User: The target is an acyltransferase from Terriglobia, possibly just one domain of it.

Target sequence: MLVTALIPVVRALGPVLEGGRRLWGHASLAAQIRHPLPPSVVVLGAPEVRGSGEIRCGRDLLLYPDVYLETQVPGRILLSDGVVLSRGVHIMSGADIFIGAGTMVGEYTSIRDSSHQRTRGRSLRDSGSMAKSIRIGEEVWIGRGVTVLGGVCIGRGATVGANAVVTSDVSPGDVVAGVPARSIATKARQSSFQEQTL

Starting minibinder: MTDEEYEEFMEYGLRGDVEAMTDFAMDYMVEQGLPASEELRAAFREMFAFNAAGGASPEEQERREAEFARRALAILERELS

This is the structural model for those sequences.
Amino acid sequence: MLVTALIPVVRALGPVLEGGRRLWGHASLAAQIRHPLPPSVVVLGAPEVRGSGEIRCGRDLLLYPDVYLETQVPGRILLSDGVVLSRGVHIMSGADIFIGAGTMVGEYTSIRDSSHQRTRGRSLRDSGSMAKSIRIGEEVWIGRGVTVLGGVCIGRGATVGANAVVTSDVSPGDVVAGVPARSIATKARQSSFQEQTL
Amino acid sequence: MTDEEYEEFMEYGLRGDVEAMTDFAMDYMVEQGLPASEELRAAFREMFAFNAAGGASPEEQERREAEFARRALAILERELS
Repeated sequence: MLVTALIPVVRALGPVLEGGRRLWGHASLAAQIRHPLPPSVVVLGAPEVRGSGEIRCGRDLLLYPDVYLETQVPGRILLSDGVVLSRGVHIMSGADIFIGAGTMVGEYTSIRDSSHQRTRGRSLRDSGSMAKSIRIGEEVWIGRGVTVLGGVCIGRGATVGANAVVTSDVSPGDVVAGVPARSIATKARQSSFQEQTL
Repeated sequence: MTDEEYEEFMEYGLRGDVEAMTDFAMDYMVEQGLPASEELRAAFREMFAFNAAGGASPEEQERREAEFARRALAILERELS
């Protein structure tokens, strides 16, 4: 068999398989959540969905394979229009997690609003958990491998560098990086952008 | 396939119209210069019915995609020779 004879076949079969995979992903997600899934949502691999299914999806989402979504009552997840969840993104909600329109979440980022408590005289397993809502604004760019802790607000248009650990709020338009994440170039850049008028 | 073609395909699939999906895929194959046989059509129909059901684990989806790809390749190889 010559490779040249197979090229047209491989080129044609790929898109057809992709069409089927998108249908499977969309149908699988829709079956696991409590709210309607808009037809325009593209699911490139069915997410693992756990818990209550209290997940609301806007239009035109793009979900890559290996996404994990979990809601523990009373926790909810809202993914606004145009949100992108890259491969391996993990979202676990015990309170509320909101992700604003057009936000892109990089591969293997963890957004979890709960953590185990440490109580003197008790094991970690017996100390319980606490959840504090996470709010991520519109048009935020979250790099790969980021950890977002409970109670954090990330302002519209912010950028979070790869592998950062976000322990506190991020101002709109700010650029943060590191562990713990800290601003690395906000005031000077914001002033430059604000001086541009049309 | 263009984004518009994927949207059309998805519209058929979300309605459960496996025959429309299959017709679309067969037309696409002809557009790529490939034969469109009843054997190939049957393979597509089976794959799309599986996809439309939507309950498969990722592992099962991957296995069925591989089975479909092998089957379709074998059919097309015979028909191109």

Expert: All structures and binding outcomes here are computed predictions, not measurements.

User: Give me a call on E65M with L73F in the binder: keep, cut, or indifferent?

Expert: Keep; predicted binding improves, and this design becomes the incumbent. In binder helix 4, Met65 gives up glutamate's salt bridge to target Arg21 but lies against both Arg21 and Leu17. Binder Phe73 reaches target Leu6, Val9 and Leu13, where leucine met only Val9. Broader nonpolar coverage probably helps, though neither substitution is tested alone.

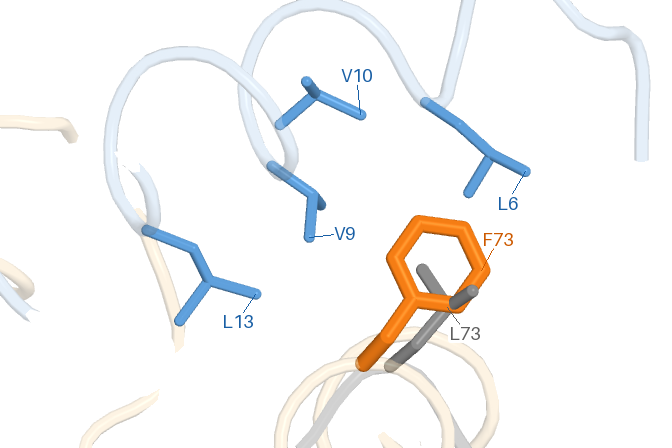
L73F, with the old side chain gray, the new one orange, and target Leu6, Val9, Val10 and Leu13 blue. In every panel, a dashed line is a polar contact in that particular model; a bond that most other predictions lack is treated as absent in the text.

User: Assess whether adding L14V and Q61F is likely to gain or lose affinity.

Expert: Likely neither; predicted affinity holds, and the incumbent stays. In binder helix 1, the shorter Val14 keeps target Pro39 but loses Leu23 and His26. In helix 4, Phe61 retains target Trp24 and adds Arg21. The loss and gain may offset each other.

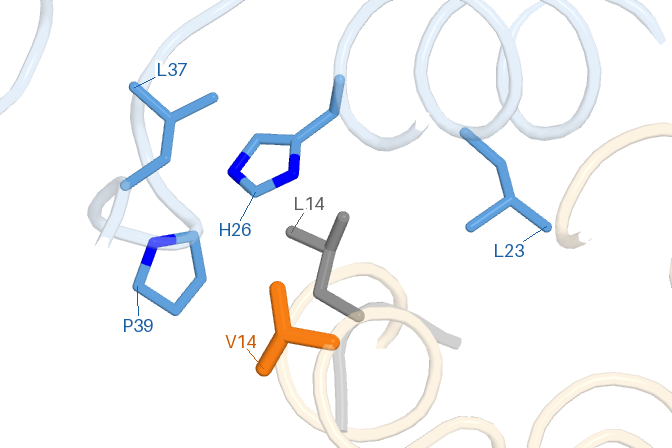
L14V beside target Leu23, His26, Leu37 and Pro39.

User: I'm thinking about M47K with F73L. Worth it?

Expert: Probably not; binding is predicted to fall sharply. In the incumbent, Met47 of helix 3 rests on target Val16 and Leu17, while binder Phe73 covers target Leu6, Val9 and Leu13. The variant cannot be placed reliably, so its contacts are unknown. Putting a charge against this greasy surface while shrinking the phenylalanine is a plausible cause.

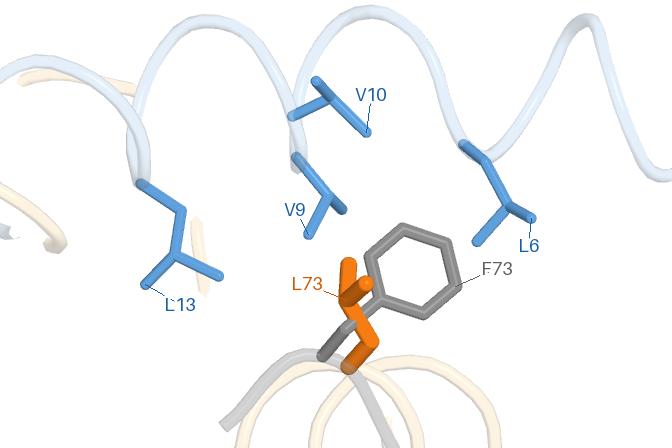
F73L beside target Leu6, Val9, Val10 and Leu13.

User: True or false: relative to the incumbent, L34W with Q61W would favor binding.

Expert: False; predicted binding is about the same, so neither is kept. Binder Trp34, in a loop, extends from target Val9 to Pro8 and Ala12, and binder Trp61 touches target Arg21 as well as Trp24. However, binder Met65 loses target Arg21 and binder Ala69 loses target Leu17, so the large rings may mostly redistribute packing.

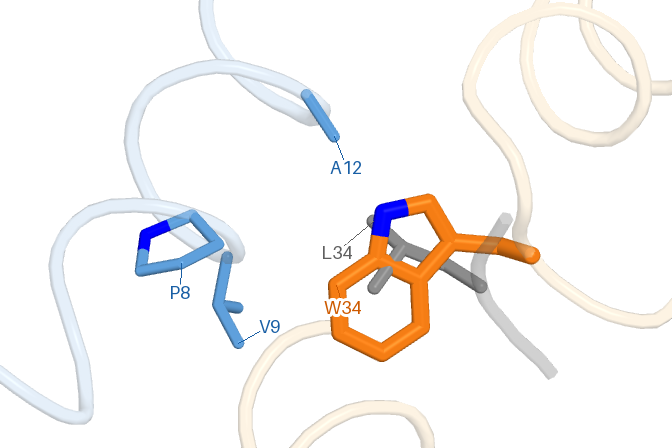
L34W beside target Pro8, Val9 and Ala12.

User: Comment on whether G54I with A72F favors or disfavors binding.

Expert: It strongly disfavors predicted binding. The incumbent's loop residue Gly54 hydrogen-bonds through its backbone to target Ser28, and its Ala72, in helix 4, sits against target Leu13. No dependable arrangement emerges for the variant. Both substitutions add bulk, which could strain the loop or crowd the helix.

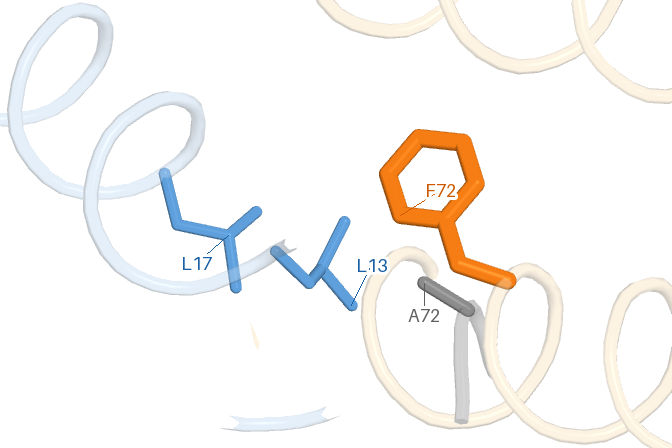
A72F beside target Leu13 and Leu17.

User: What's the effect of L14K with A56G on binding?

Expert: Negative, with a large predicted drop. Binder Leu14 normally nestles against target Leu23, His26 and Pro39, and the backbone of binder Ala56 hydrogen-bonds to target Trp24. The new complex is too uncertain to read. Lysine may suit that largely nonpolar patch poorly, and glycine may loosen the loop.

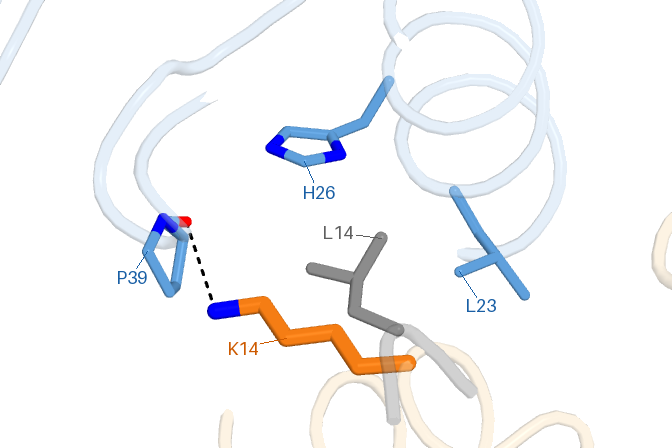
L14K beside target Leu23, His26 and Pro39.

User: Give me a call on M10E with G54R: keep, cut, or indifferent?

Expert: Cut; predicted binding is far worse. Binder Met10, in helix 1, lies across target Gly19, Arg22 and Leu23. Glutamate could in principle pair with that arginine, but there is no trustworthy bound structure to show it. Losing methionine's nonpolar surface, or the flexibility of binder Gly54 near target Ser28, could be responsible.

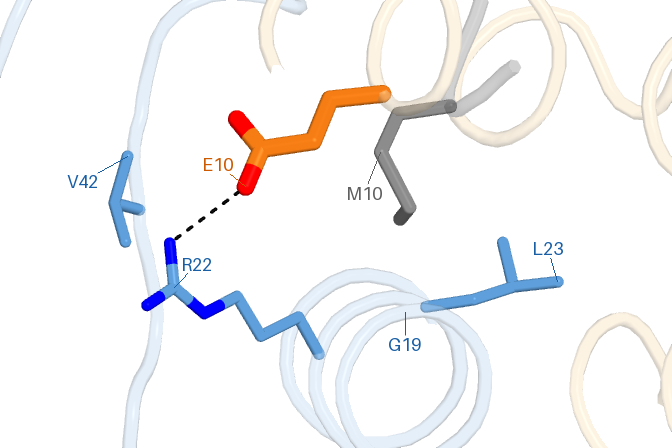
M10E beside target Gly19, Arg22, Leu23 and Val42.

User: Is the design with F44Y and A72D likely to gain or lose affinity?

Expert: It is predicted to lose affinity. In binder helix 3, Phe44 touches target Leu13 and Val16, whereas tyrosine keeps only Val16. Binder Asp72 still meets target Leu13, but now sets a charge against it. Both substitutions bring polarity to a hydrophobic patch, which probably accounts for the loss.

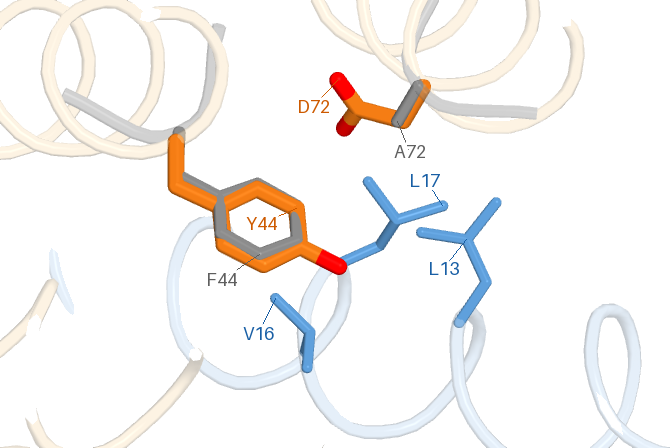
F44Y and A72D beside target Leu13, Val16 and Leu17.

User: I'm thinking about A56E with A72H. Worth it?

Expert: Probably not; weaker binding is expected. Binder Glu56 loses alanine's backbone hydrogen bond and only grazes target Trp24, while binder His72 stays on target Leu13 with a larger, more polar side chain. A new salt bridge from binder Glu62 to target Arg21 apparently fails to compensate.

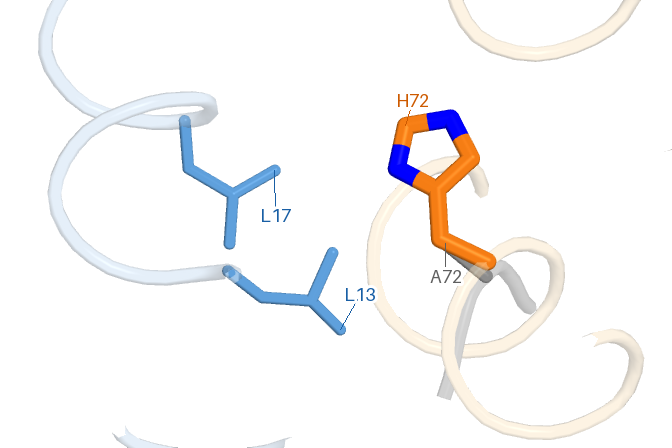
A72H beside target Leu13 and Leu17.

User: True or false: relative to the incumbent, F9M with L80M would favor binding.

Expert: True, by prediction, and this design becomes the incumbent. At the end of binder helix 4, Met80 settles on target Val9, which leucine hardly reached. In helix 1, Met9 gives up phenylalanine's packing on target Val16 and Gly19, only brushing Pro15 and Gly19. Better coverage of Val9 may help, but other binder contacts to Gly19 also disappear, so the gain is not fully explained.

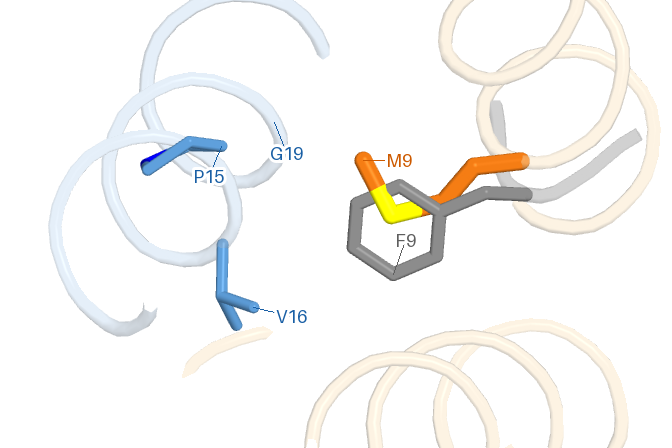
F9M beside target Pro15, Val16 and Gly19.

User: Comment on whether Y28N with E77Q favors or disfavors binding.

Expert: It disfavors predicted binding by a wide margin. In binder helix 2, Tyr28 covers target Ala12 and Pro15; asparagine replaces that packing with a hydrogen bond to the Ala12 backbone. In helix 4, Gln77 makes fuller contact with target Met1 than glutamate did. Losing the aromatic ring seems the likelier cause, though it is not isolated.

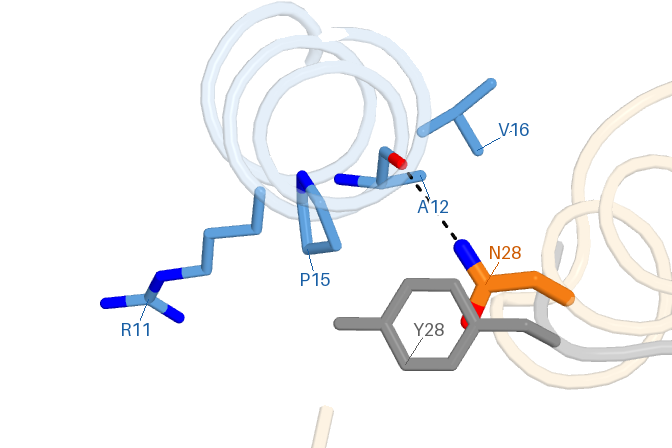
Y28N beside target Arg11, Ala12, Pro15 and Val16.

User: What's the effect of M9F with E77L on binding?

Expert: Negative, according to the prediction. Binder Phe9 regains target Val16 and Gly19, and binder Leu77 lies against target Met1 and Leu6, which glutamate only skimmed. Meanwhile, binder Tyr6 and Tyr28 both lose target Pro15. The local gains may come at the expense of the fit elsewhere.

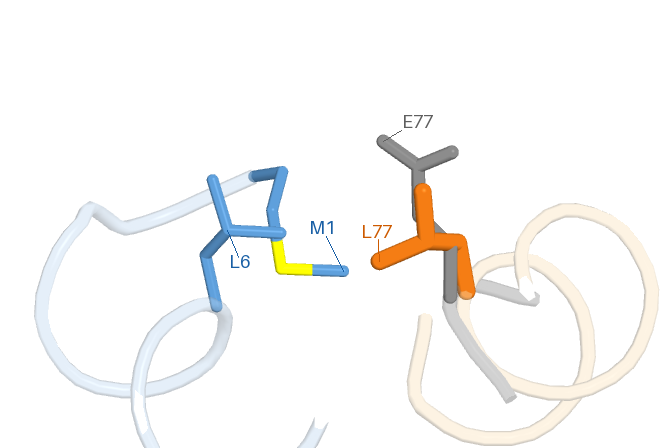
E77L beside target Met1 and Leu6.

User: Give me a call on M9F with A25V: keep, cut, or indifferent?

Expert: Cut; computed binding worsens greatly. In the incumbent, Met9 has little contact with the target, while Ala25 of helix 2 sits directly on target Val16. The variant has no convincing placement to inspect, but a branched valine may be too large for the space alanine fills.

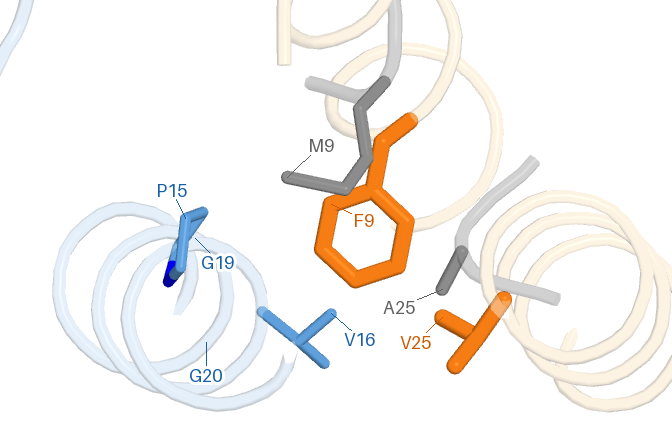
M9F and A25V beside target Pro15, Val16, Gly19 and Gly20.

User: Assess whether M9F with L14V is likely to gain or lose affinity.

Expert: Likely neither; modelled affinity holds, and the incumbent stays. Binder Phe9 recovers target Val16 and Gly19, while binder Val14 loses target Leu23 but keeps His26 and Pro39. Since phenylalanine is tolerated here, E77L and A25V become the likelier culprits in the previous two designs.

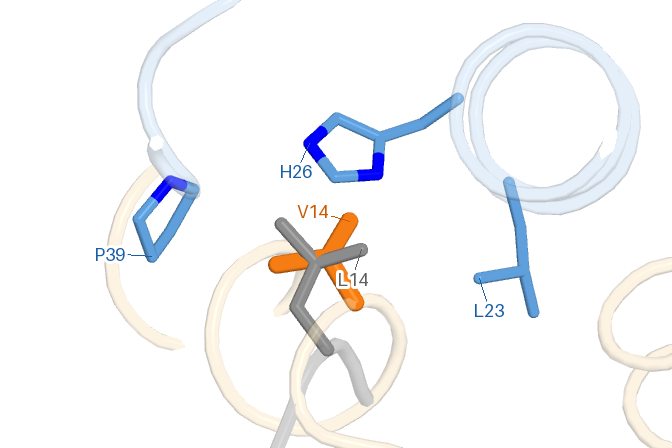
L14V beside target Leu23, His26 and Pro39.

User: I'm thinking about Q32M with S57D. Worth it?

Expert: Not for binding; no real change is expected, and neither is kept. In binder helix 2, Met32 meets target Ala12 as glutamine did, and loop residue Asp57, like serine, scarcely reaches target Trp24. The loop trades one backbone hydrogen bond, binder Ala56 to target Trp24, for another, binder Gly55 to target Ser28, perhaps an even exchange.

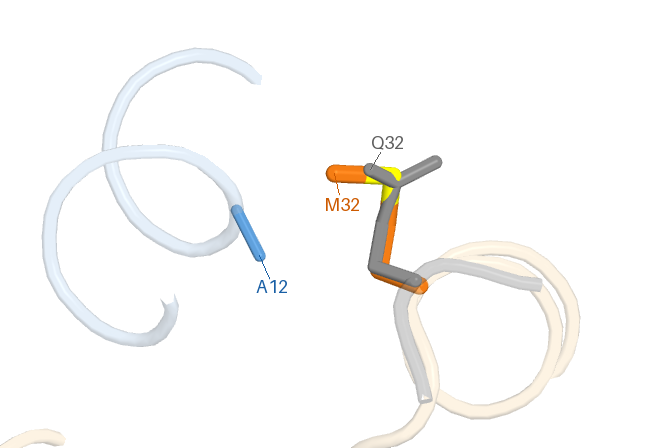
Q32M beside target Ala12.

User: True or false: relative to the incumbent, A25V with G54M would favor binding.

Expert: False; it is predicted to disfavor binding heavily. The incumbent's Ala25 rests on target Val16, and its Gly54 lies just at the edge of target Trp24, Ala27 and Ser28. The variant's position on the target is unresolved. Every design that enlarges either residue fares badly, suggesting limited room or loop strain, although each carries a second substitution.

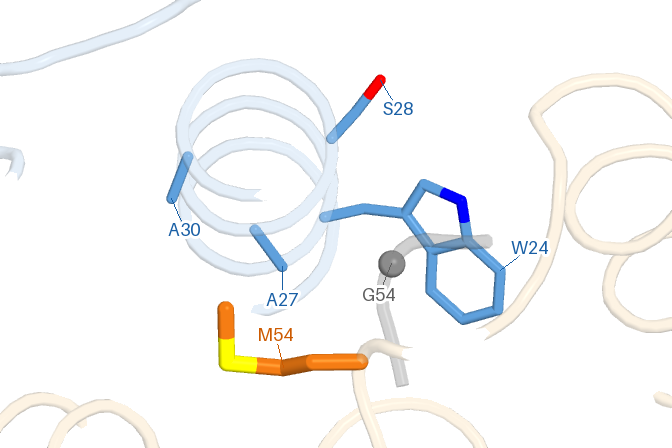
G54M beside target Trp24, Ala27, Ser28 and Ala30.

User: Which design is best overall?

Expert: The incumbent carrying F9M, E65M, L73F and L80M. It is predicted to bind better than the starting design, and its interface is modelled with confidence.

Final sequence: MTDEEYEEMMEYGLRGDVEAMTDFAMDYMVEQGLPASEELRAAFREMFAFNAAGGASPEEQERRMAEFARRAFAILEREMS

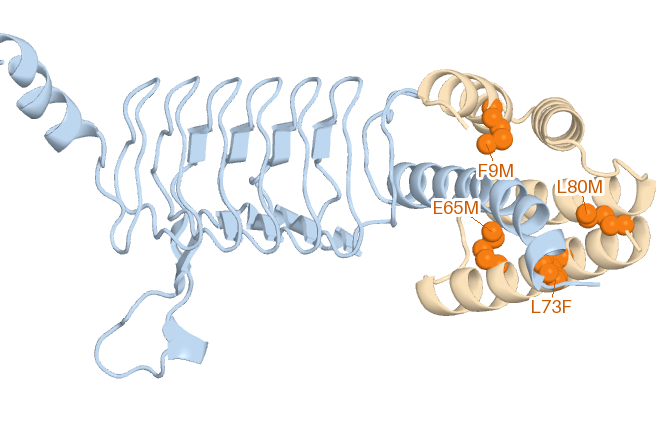
The whole final complex, with the target pale blue, the binder pale orange, and side chains that differ from the start as orange spheres.

User: What does this target want from a binder?

Expert: The predictions favor nonpolar coverage of the target's helical stretch from Leu6 to Trp24. Binder helix 4 supplies large hydrophobic side chains: Phe73 on target Leu6, Val9 and Leu13, Leu76 and Met80 on target Val9, and Met65 on target Leu17 and Arg21. Binder Phe44 and Met47 together cover target Leu13, Val16 and Leu17, and the ring of binder Tyr28 covers target Ala12 and Pro15. Farther along, binder Met10 and Leu14 hold target Leu23, and the backbone of binder Ala56 hydrogen-bonds to target Trp24.

They also favor keeping binder Ala25, Gly54 and Ala72 small. Binder positions 9, 32, 34, 57 and 61 appear more tolerant, and valine can serve at 14. The designs to avoid put charge at binder positions 10, 14, 47 or 72, replace Ala56 with glycine or glutamate, or exchange Tyr28 for a small polar residue. Because the substitutions come in pairs, each single-position preference remains an inference.